The target is a PqqD family protein from Alphaproteobacteria.

Target sequence: MALSRISEVVRRPHPLEAAVGDTQVLLDAEQGLYFGLNAVAAGIWRRLEQPLRVDDLCRMLGAEYAAAPARIEEDVLAFLTRLEAQNLIEIRA

Starting antibody Fv, numbered sequentially along each chain: VH: EVQLVESGGGLVQPGGSLRLSCAASGFTLSNSMMHWVRQAPGKGLEWVASIFLLIGSTSYADSVKGRFTISADTSKNTAYLQMNSLRAEDTAVYYCARDDQTEGGLTKYTRAAGYWGQGTLVTVSS VL: DIQMTQSPSSLSASVGDRVTITCRASQSIGNNLAWYQQKPGKAPKLLIYSASTLQSGVPSRFSGSRSGTDFTLTISSLQPEDFATYYCQQGSDDLRMTFGQGTKVEIK

Predicted complex (target, then binder):
Amino acid sequence: MALSRISEVVRRPHPLEAAVGDTQVLLDAEQGLYFGLNAVAAGIWRRLEQPLRVDDLCRMLGAEYAAAPARIEEDVLAFLTRLEAQNLIEIRA
Amino acid sequence: EVQLVESGGGLVQPGGSLRLSCAASGFTLSNSMMHWVRQAPGKGLEWVASIFLLIGSTSYADSVKGRFTISADTSKNTAYLQMNSLRAEDTAVYYCARDDQTEGGLTKYTRAAGYWGQGTLVTVSS
Amino acid sequence: DIQMTQSPSSLSASVGDRVTITCRASQSIGNNLAWYQQKPGKAPKLLIYSASTLQSGVPSRFSGSRSGTDFTLTISSLQPEDFATYYCQQGSDDLRMTFGQGTKVEIK
């Protein structure tokens, strides 16, 4: 299912995780891969504990960051696409 | 472009010391997983040491544990291998290598080495 | 502890041949296996990680597979630039790595 601003996303439960300062480390033990999330990415990851629409996520980030809304949406969609490609999030609708 | 440049190799007598440097460009070392891998002349690849800077962990091959120390100076974007009590069997080309790949706030650590320097030769001989 | 046994140690092949190289782990390593190519006087180049994932920029004629503790690198149609030495490498135990002995692929 293609990811869009009206998609609902949630993080998958299988990665083990640990915070390192304001960053996050994830381990997919089955694939043998570690993932690091920078401070912004870690913040997004934490918000995905429960299902969340992409446009709602962008609105929350717009309230926190001084960036153009279109730029925030572009970066969020790209980042979520990378997470989905690594099987770290689920697209529900 | 990611680049790794090793330096500090040379001829040294048994029991001596050398410090190898791995200068990184095209990425920031601060959260990297870095490896040193060596290759004796005409031989295969042998892992030497690793550092995972994100969590501050290091690991060493049994053949070098207690003699070699891997480290990094993030302000200089450089990883190091301090080699003490050198032996003839330490003679090799030493490569530094980077594990991690970063895209858009997501870094993937494959436990494999995707980027390599060209190596620096260490010769331990009387 | 974990040993990687690579076979064959060398092989001769012609351009266009299908080439397979195998690597066996002494214990279970899951999918934590990589393949490298090395040409004389050059640093190794990562081809495959996680047993079957192709590294960015590597030609699709390279592929990797796993059956238990047996891993296979396949070159579907050998090219002139593929004559090199190939190494497998496991990374399943903490930050440690273990390389296989290498397989030299030579022109027939």

All structures and binding effects described here were predicted by computer, not measured in a laboratory.

## Mutant 1: VH 54 and 104

VH Leu54→Ser replaced a side chain resting on target Val25, and VH Gly104→Trp a residue that only grazed target Phe79 and Arg82. The mutant was expected to be a much weaker binder than the starting design. Trp104 reached target Val40, Ile44, Asp75 and Phe79, but Ser54 left Val25, and VH Lys108 lost target Leu33. The added surface apparently could not offset the lost hydrophobic packing.

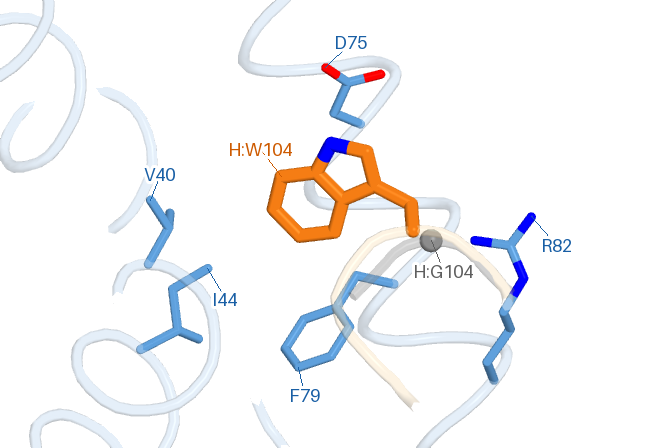
VH Gly104→Trp is shown with target Val40, Ile44, Asp75, Phe79 and Arg82 (old side chain gray, new orange, target blue). Each close-up shows one of several predicted models, with close polar atoms joined by dashes; the text counts only contacts that most of the models share.

## Mutant 2: VH 104 and 109

VH Gly104→Met was paired with VH Tyr109→Phe. Tyr109 lay against target Tyr34 and Phe35 and shared a backbone hydrogen bond with Tyr34. This pair greatly underperformed the current lead, still the starting design, in silico. Phe109 kept those interactions, and Met104 touched as lightly as glycine had, so the contacts left the drop unexplained.

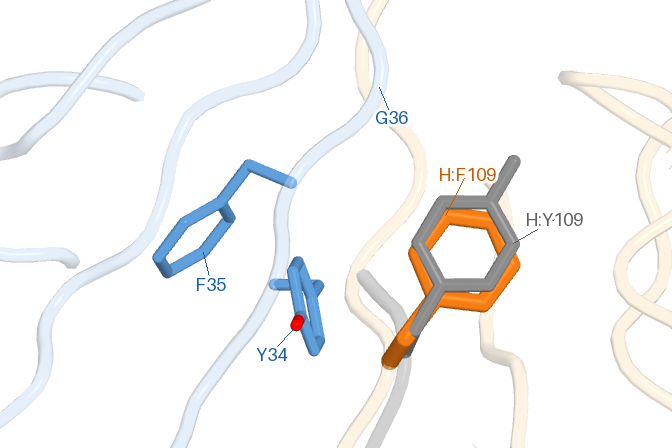
VH Tyr109→Phe is shown with target Tyr34, Phe35 and Gly36.

## Mutant 3: VH 107 and 108

VH Thr107→Tyr altered a residue bonded backbone to backbone with target Gly36, while VH Lys108→Met altered one lying across target Leu33 and Phe35. The swaps were expected to reduce affinity sharply. Tyr107 held Gly36, but Met108 kept only Phe35, and VH Thr110 and VL Tyr49 also left Leu33. Uncovering that leucine may have contributed.

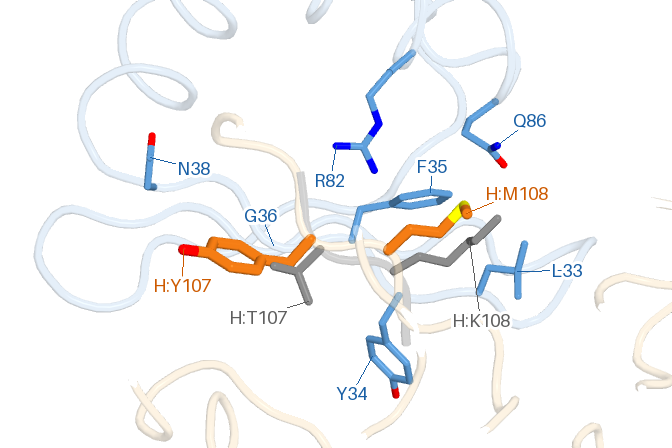
VH Thr107→Tyr and Lys108→Met appear with target Leu33 to Gly36, Asn38, Arg82 and Gln86.

## Mutant 4: VH 54 and VL 32

VH Leu54→Ser again removed the leucine on target Val25, now alongside VL Asn32→Tyr, where asparagine had brushed target Gly32. The mutant ranked far lower than the current lead. Ser54 merely skimmed target Val20 and Val25, Tyr32 made only glancing contact, and VH Thr110 lost target Leu33. Serine was probably too small and polar to cover the valines.

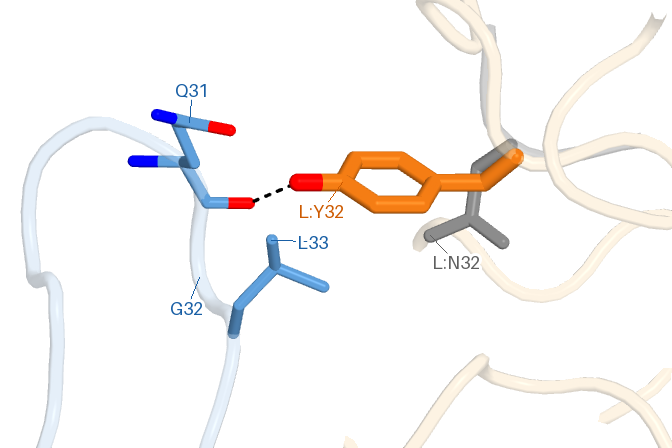
VL Asn32→Tyr is shown with target Gln31, Gly32 and Leu33, the old binder overlaid on the new pose.

## Mutant 5: VH 109 and 111

VH Tyr109→Glu removed the ring beside target Tyr34 and Phe35. VH Arg111→Tyr replaced a side chain that leaned on Tyr34 and hydrogen-bonded to it. A far weaker binder was expected. The complex could not be modelled reliably, so no new contacts could be assigned, although a carboxylate would plausibly fit poorly against aromatic rings.

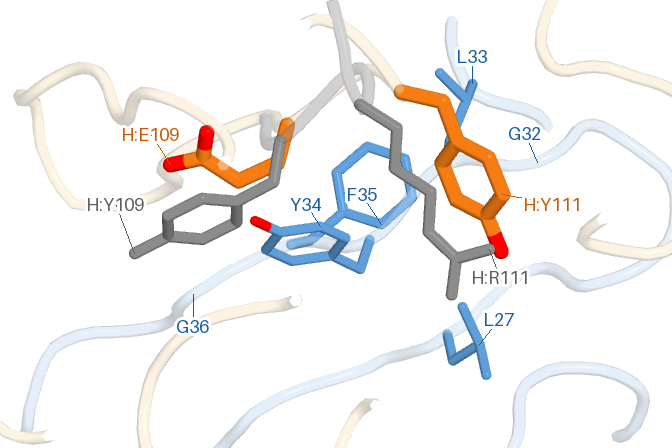
VH Tyr109→Glu and Arg111→Tyr appear with target Leu27 and Gly32 to Gly36.

## Mutant 6: VH 52 and 105

VH Phe52→Tyr added a hydroxyl to a ring touching target Tyr34, and VH Gly105→Lys changed a residue whose backbone bonded to that of target Asn38. The mutant underperformed in silico. Tyr52 stayed on Tyr34, but Lys105 lost the bond, and the salt bridge from VH Glu103 to target Arg82 broke. The long, charged lysine may have unsettled this stretch of CDR-H3.

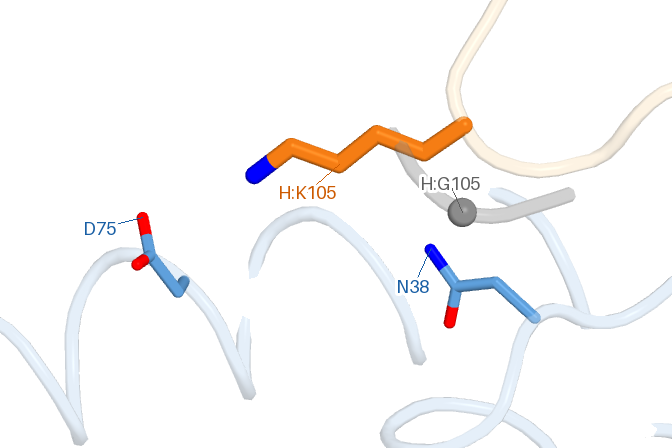
VH Gly105→Lys is shown with target Asn38 and Asp75.

## Mutant 7: VH 103 and 109

VH Glu103→Trp removed the salt-bridge partner of target Arg82, while VH Tyr109→Met replaced the ring on target Tyr34 and Phe35. Together they were expected to reduce affinity greatly. Trp103 lay against target Arg82 and Gln86, and Met109 preserved the tyrosine's contacts, but VH Thr107 no longer packed against target Gly36. Losing either the charge or the flat ring could have mattered.

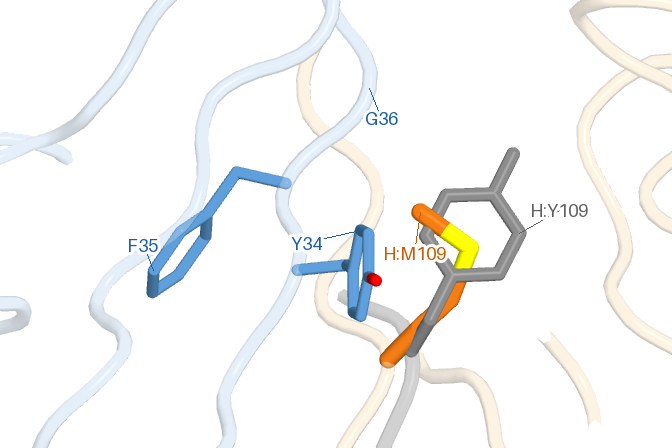
VH Tyr109→Met is shown with target Tyr34, Phe35 and Gly36.

## Mutant 8: VH 108 and 111

VH Lys108→Arg enlarged the side chain spanning target Leu33 and Phe35, and VH Arg111→Ser shortened the one bonded to target Tyr34. The mutant ranked lower. Arg108 traded Leu33 for target Gln86, VH Thr110 and VL Tyr49 also left Leu33, and Ser111 made no lasting contact. Serine was probably too short, and arginine, like methionine, seemed unable to reproduce the lysine's fit.

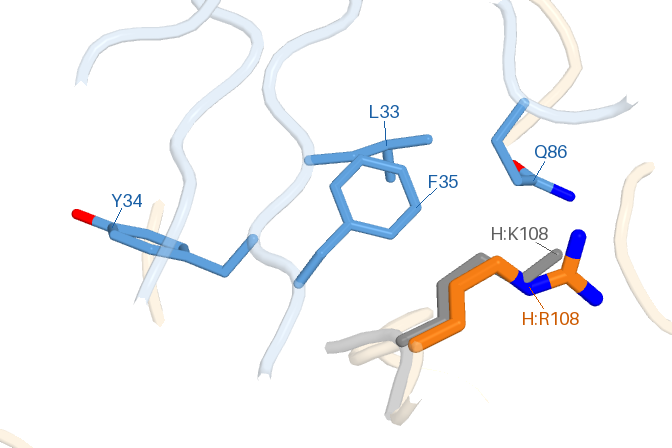
VH Lys108→Arg is shown with target Leu33, Tyr34, Phe35 and Gln86.

## Mutant 9: VH 104 and 110

VH Gly104→Trp returned near target Phe79 and Arg82, with VH Thr110→Ser trimming a residue that rested on target Leu33. This mutant was expected to be a weaker binder. Trp104 again reached target Val40, Ile44, Asp75 and Phe79, but Ser110 scarcely met Leu33, and VH Thr107 loosened from target Gly36. Every mutant lacking Gly104 had fallen behind, hinting that the loop needed its flexibility.

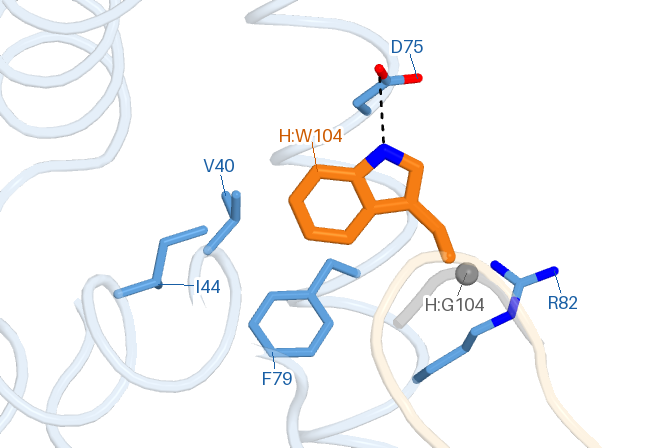
VH Gly104→Trp is shown with target Val40, Ile44, Asp75, Phe79 and Arg82.

## Mutant 10: VH 54 and VL 32

VH Leu54→Met, on target Val25, accompanied VL Asn32→Tyr, next to target Gly32. The pair underperformed the current lead in silico. Met54 covered target Val20 and Val25, and Tyr32 bonded to the backbone of target Gln31 and Gly32, but VH Thr110 and VL Tyr49 lost target Leu33. Mutant 4 differed only in having Ser54 and fell further, suggesting that this position preferred a sizeable hydrophobic side chain.

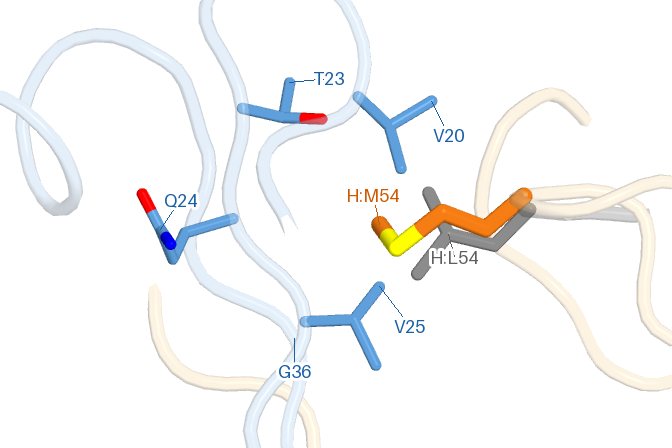
VH Leu54→Met is shown with target Val20, Thr23, Gln24, Val25 and Gly36.

## Mutant 11: VH 105 and 109

VH Gly105→Leu changed the backbone partner of target Asn38, and VH Tyr109→His shrank the ring on target Tyr34 and Phe35. The swaps were expected to reduce affinity. Leu105 reached target Phe79 but lost the Asn38 bond, His109 lost Phe35, and VH Glu103 parted from target Arg82. The new hydrophobic contact evidently did not make up for these losses.

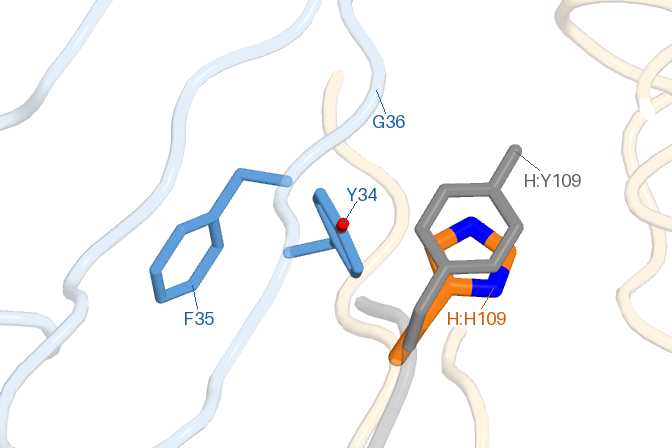
VH Tyr109→His is shown with target Tyr34, Phe35 and Gly36.

## Mutant 12: VH 107 and 109

VH Thr107→Ile, against target Gly36, was combined with VH Tyr109→Val, against target Tyr34 and Phe35. The mutant ranked lower. The backbone bonds at these positions survived, but Val109 no longer touched Phe35, probably because it was too short. VH Leu54 also slid off target Val25, and the salt bridge to target Arg82 disappeared.

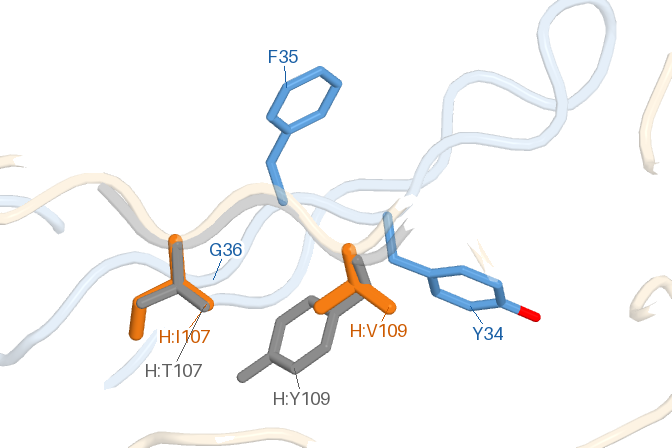
VH Thr107→Ile and Tyr109→Val appear with target Tyr34, Phe35 and Gly36.

## Mutant 13: VH 105 and VL 30

VH Gly105→Pro altered the residue bonded to target Asn38, and VL Gly30→Tyr one with no stable target contact. The mutant outperformed the current lead in silico and replaced it, carrying both swaps forward.

Unlike lysine or leucine, Pro105 kept the Asn38 bond, and it also packed against target Phe79. Proline has no amide hydrogen but can accept a bond through its carbonyl, and its ring may have steadied the loop. Tyr30 lay on target Glu30 and Gln31 and hydrogen-bonded to Glu30. Either swap could have driven the gain, which came even though VH Glu103 lost its salt bridge and VH Thr110 left target Leu33.

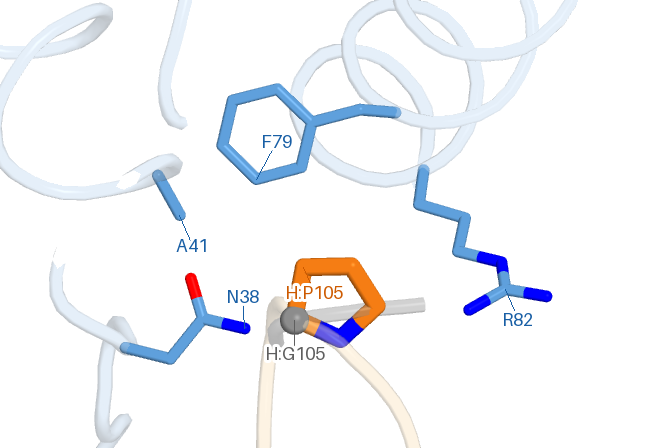
VH Gly105→Pro is shown with target Asn38, Ala41, Phe79 and Arg82.

## Mutant 14: VL 91 and 95

VL Gly91→Asp placed a charge where glycine had grazed target Gly32, and VL Leu95→Tyr replaced a side chain that touched target Tyr34 in the current lead. A weaker binder was expected. Asp91 found no steady partner, and Tyr95 simply retained Tyr34. VL Tyr30 lost its bond to target Glu30 and its packing on Gln31, which may explain the decline.

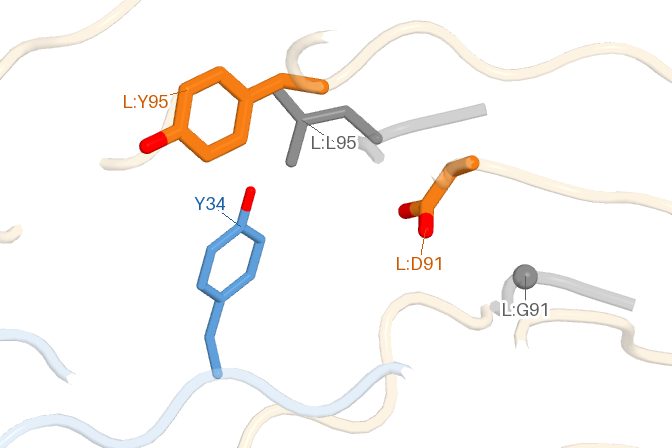
VL Gly91→Asp and Leu95→Tyr appear with target Tyr34.

## Mutant 15: VL 32 and 92

VL Asn32→Tyr replaced a residue now bonded to the backbone of target Gln31, while VL Ser92→Tyr replaced one brushing target Gln31 and Gly32. The mutant ranked far lower. Tyr32 spread over target Leu27, Ala29 and Gly32 to Tyr34, but the binding pose shifted. VH Met33 and Phe52 lost target Tyr34, and VH Leu54 lost target Val25. The added bulk probably pushed VH out of position.

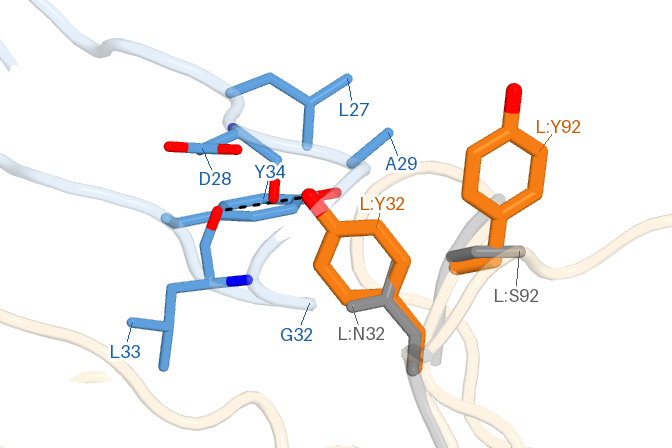
VL Asn32→Tyr and Ser92→Tyr appear with target Leu27, Asp28, Ala29 and Gly32 to Tyr34, the old binder overlaid on the new pose.

## Mutant 16: VH 111 and VL 93

VH Arg111→Asn shortened a residue that, in the current lead, bonded to the backbone of target Gly32. VL Asp93→Ser changed one without a lasting target contact. The swaps were expected to enhance affinity, and both were kept.

Asn111 preserved the Gly32 bond. Ser93 formed a backbone bond with Gly32 and nestled against it and target Tyr34, while VL Leu95 left Tyr34. Small, neutral side chains may have let the loops approach more closely, though neither swap was tried alone.

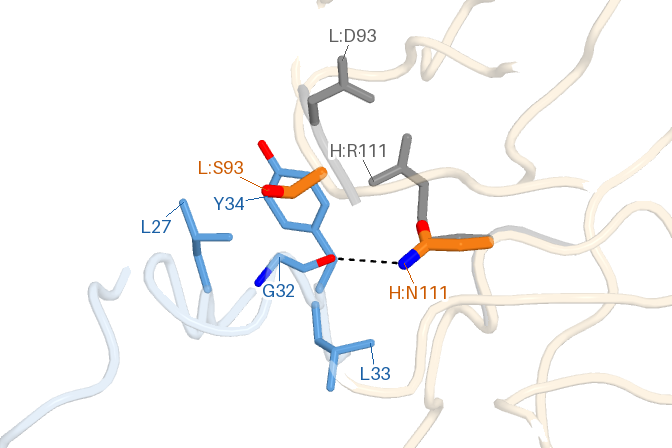
VH Arg111→Asn and VL Asp93→Ser appear with target Leu27, Gly32, Leu33 and Tyr34, the old binder overlaid on the new pose.

## The final design

Mutant 16 was the best design overall, carrying VH Gly105→Pro and Arg111→Asn with VL Gly30→Tyr and Asp93→Ser. It ranked far higher than the starting design, and its interface was predicted with confidence.

Final sequence: VH: EVQLVESGGGLVQPGGSLRLSCAASGFTLSNSMMHWVRQAPGKGLEWVASIFLLIGSTSYADSVKGRFTISADTSKNTAYLQMNSLRAEDTAVYYCARDDQTEGPLTKYTNAAGYWGQGTLVTVSS VL: DIQMTQSPSSLSASVGDRVTITCRASQSIYNNLAWYQQKPGKAPKLLIYSASTLQSGVPSRFSGSRSGTDFTLTISSLQPEDFATYYCQQGSSDLRMTFGQGTKVEIK

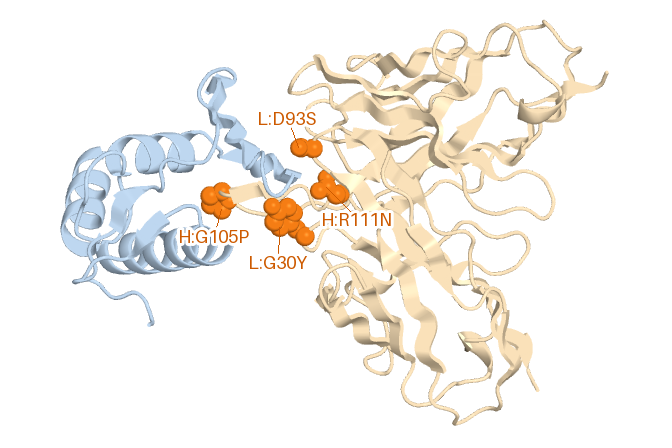
The final complex is shown with the target pale blue, the binder pale orange and the changed side chains as orange spheres.

## What the target wants

The predictions favored a CDR-H3 running along the target's strand, with backbone bonds from VH Tyr109, Thr107 and Pro105 to target Tyr34, Gly36 and Asn38. VH Leu106 supplied a hydrophobic anchor among target Phe35, Leu37, Phe79, Arg82 and Leu83, and VH Lys108 laid its long chain across target Leu33 and Phe35. Nonpolar VH Met33, Phe52 and Ile55 gathered on target Tyr34, while VH Leu54 covered target Val20 and Val25.

Around target Glu30 to Gly32, the predictions favored tyrosine at VL 30 and small, neutral hydrogen-bonding residues at VL 32, VL 93 and VH 111. The salt bridge to target Arg82 appeared dispensable.

Swaps always came in pairs, so the cautions are tentative. The predictions disfavored replacing VH Gly104, Thr107, Lys108 or Tyr109, and placing serine at VH 54, lysine or leucine at VH 105, or tyrosine at VL 32. Extra surface paid off only when the backbone pairing and the surrounding hydrophobic fit largely survived.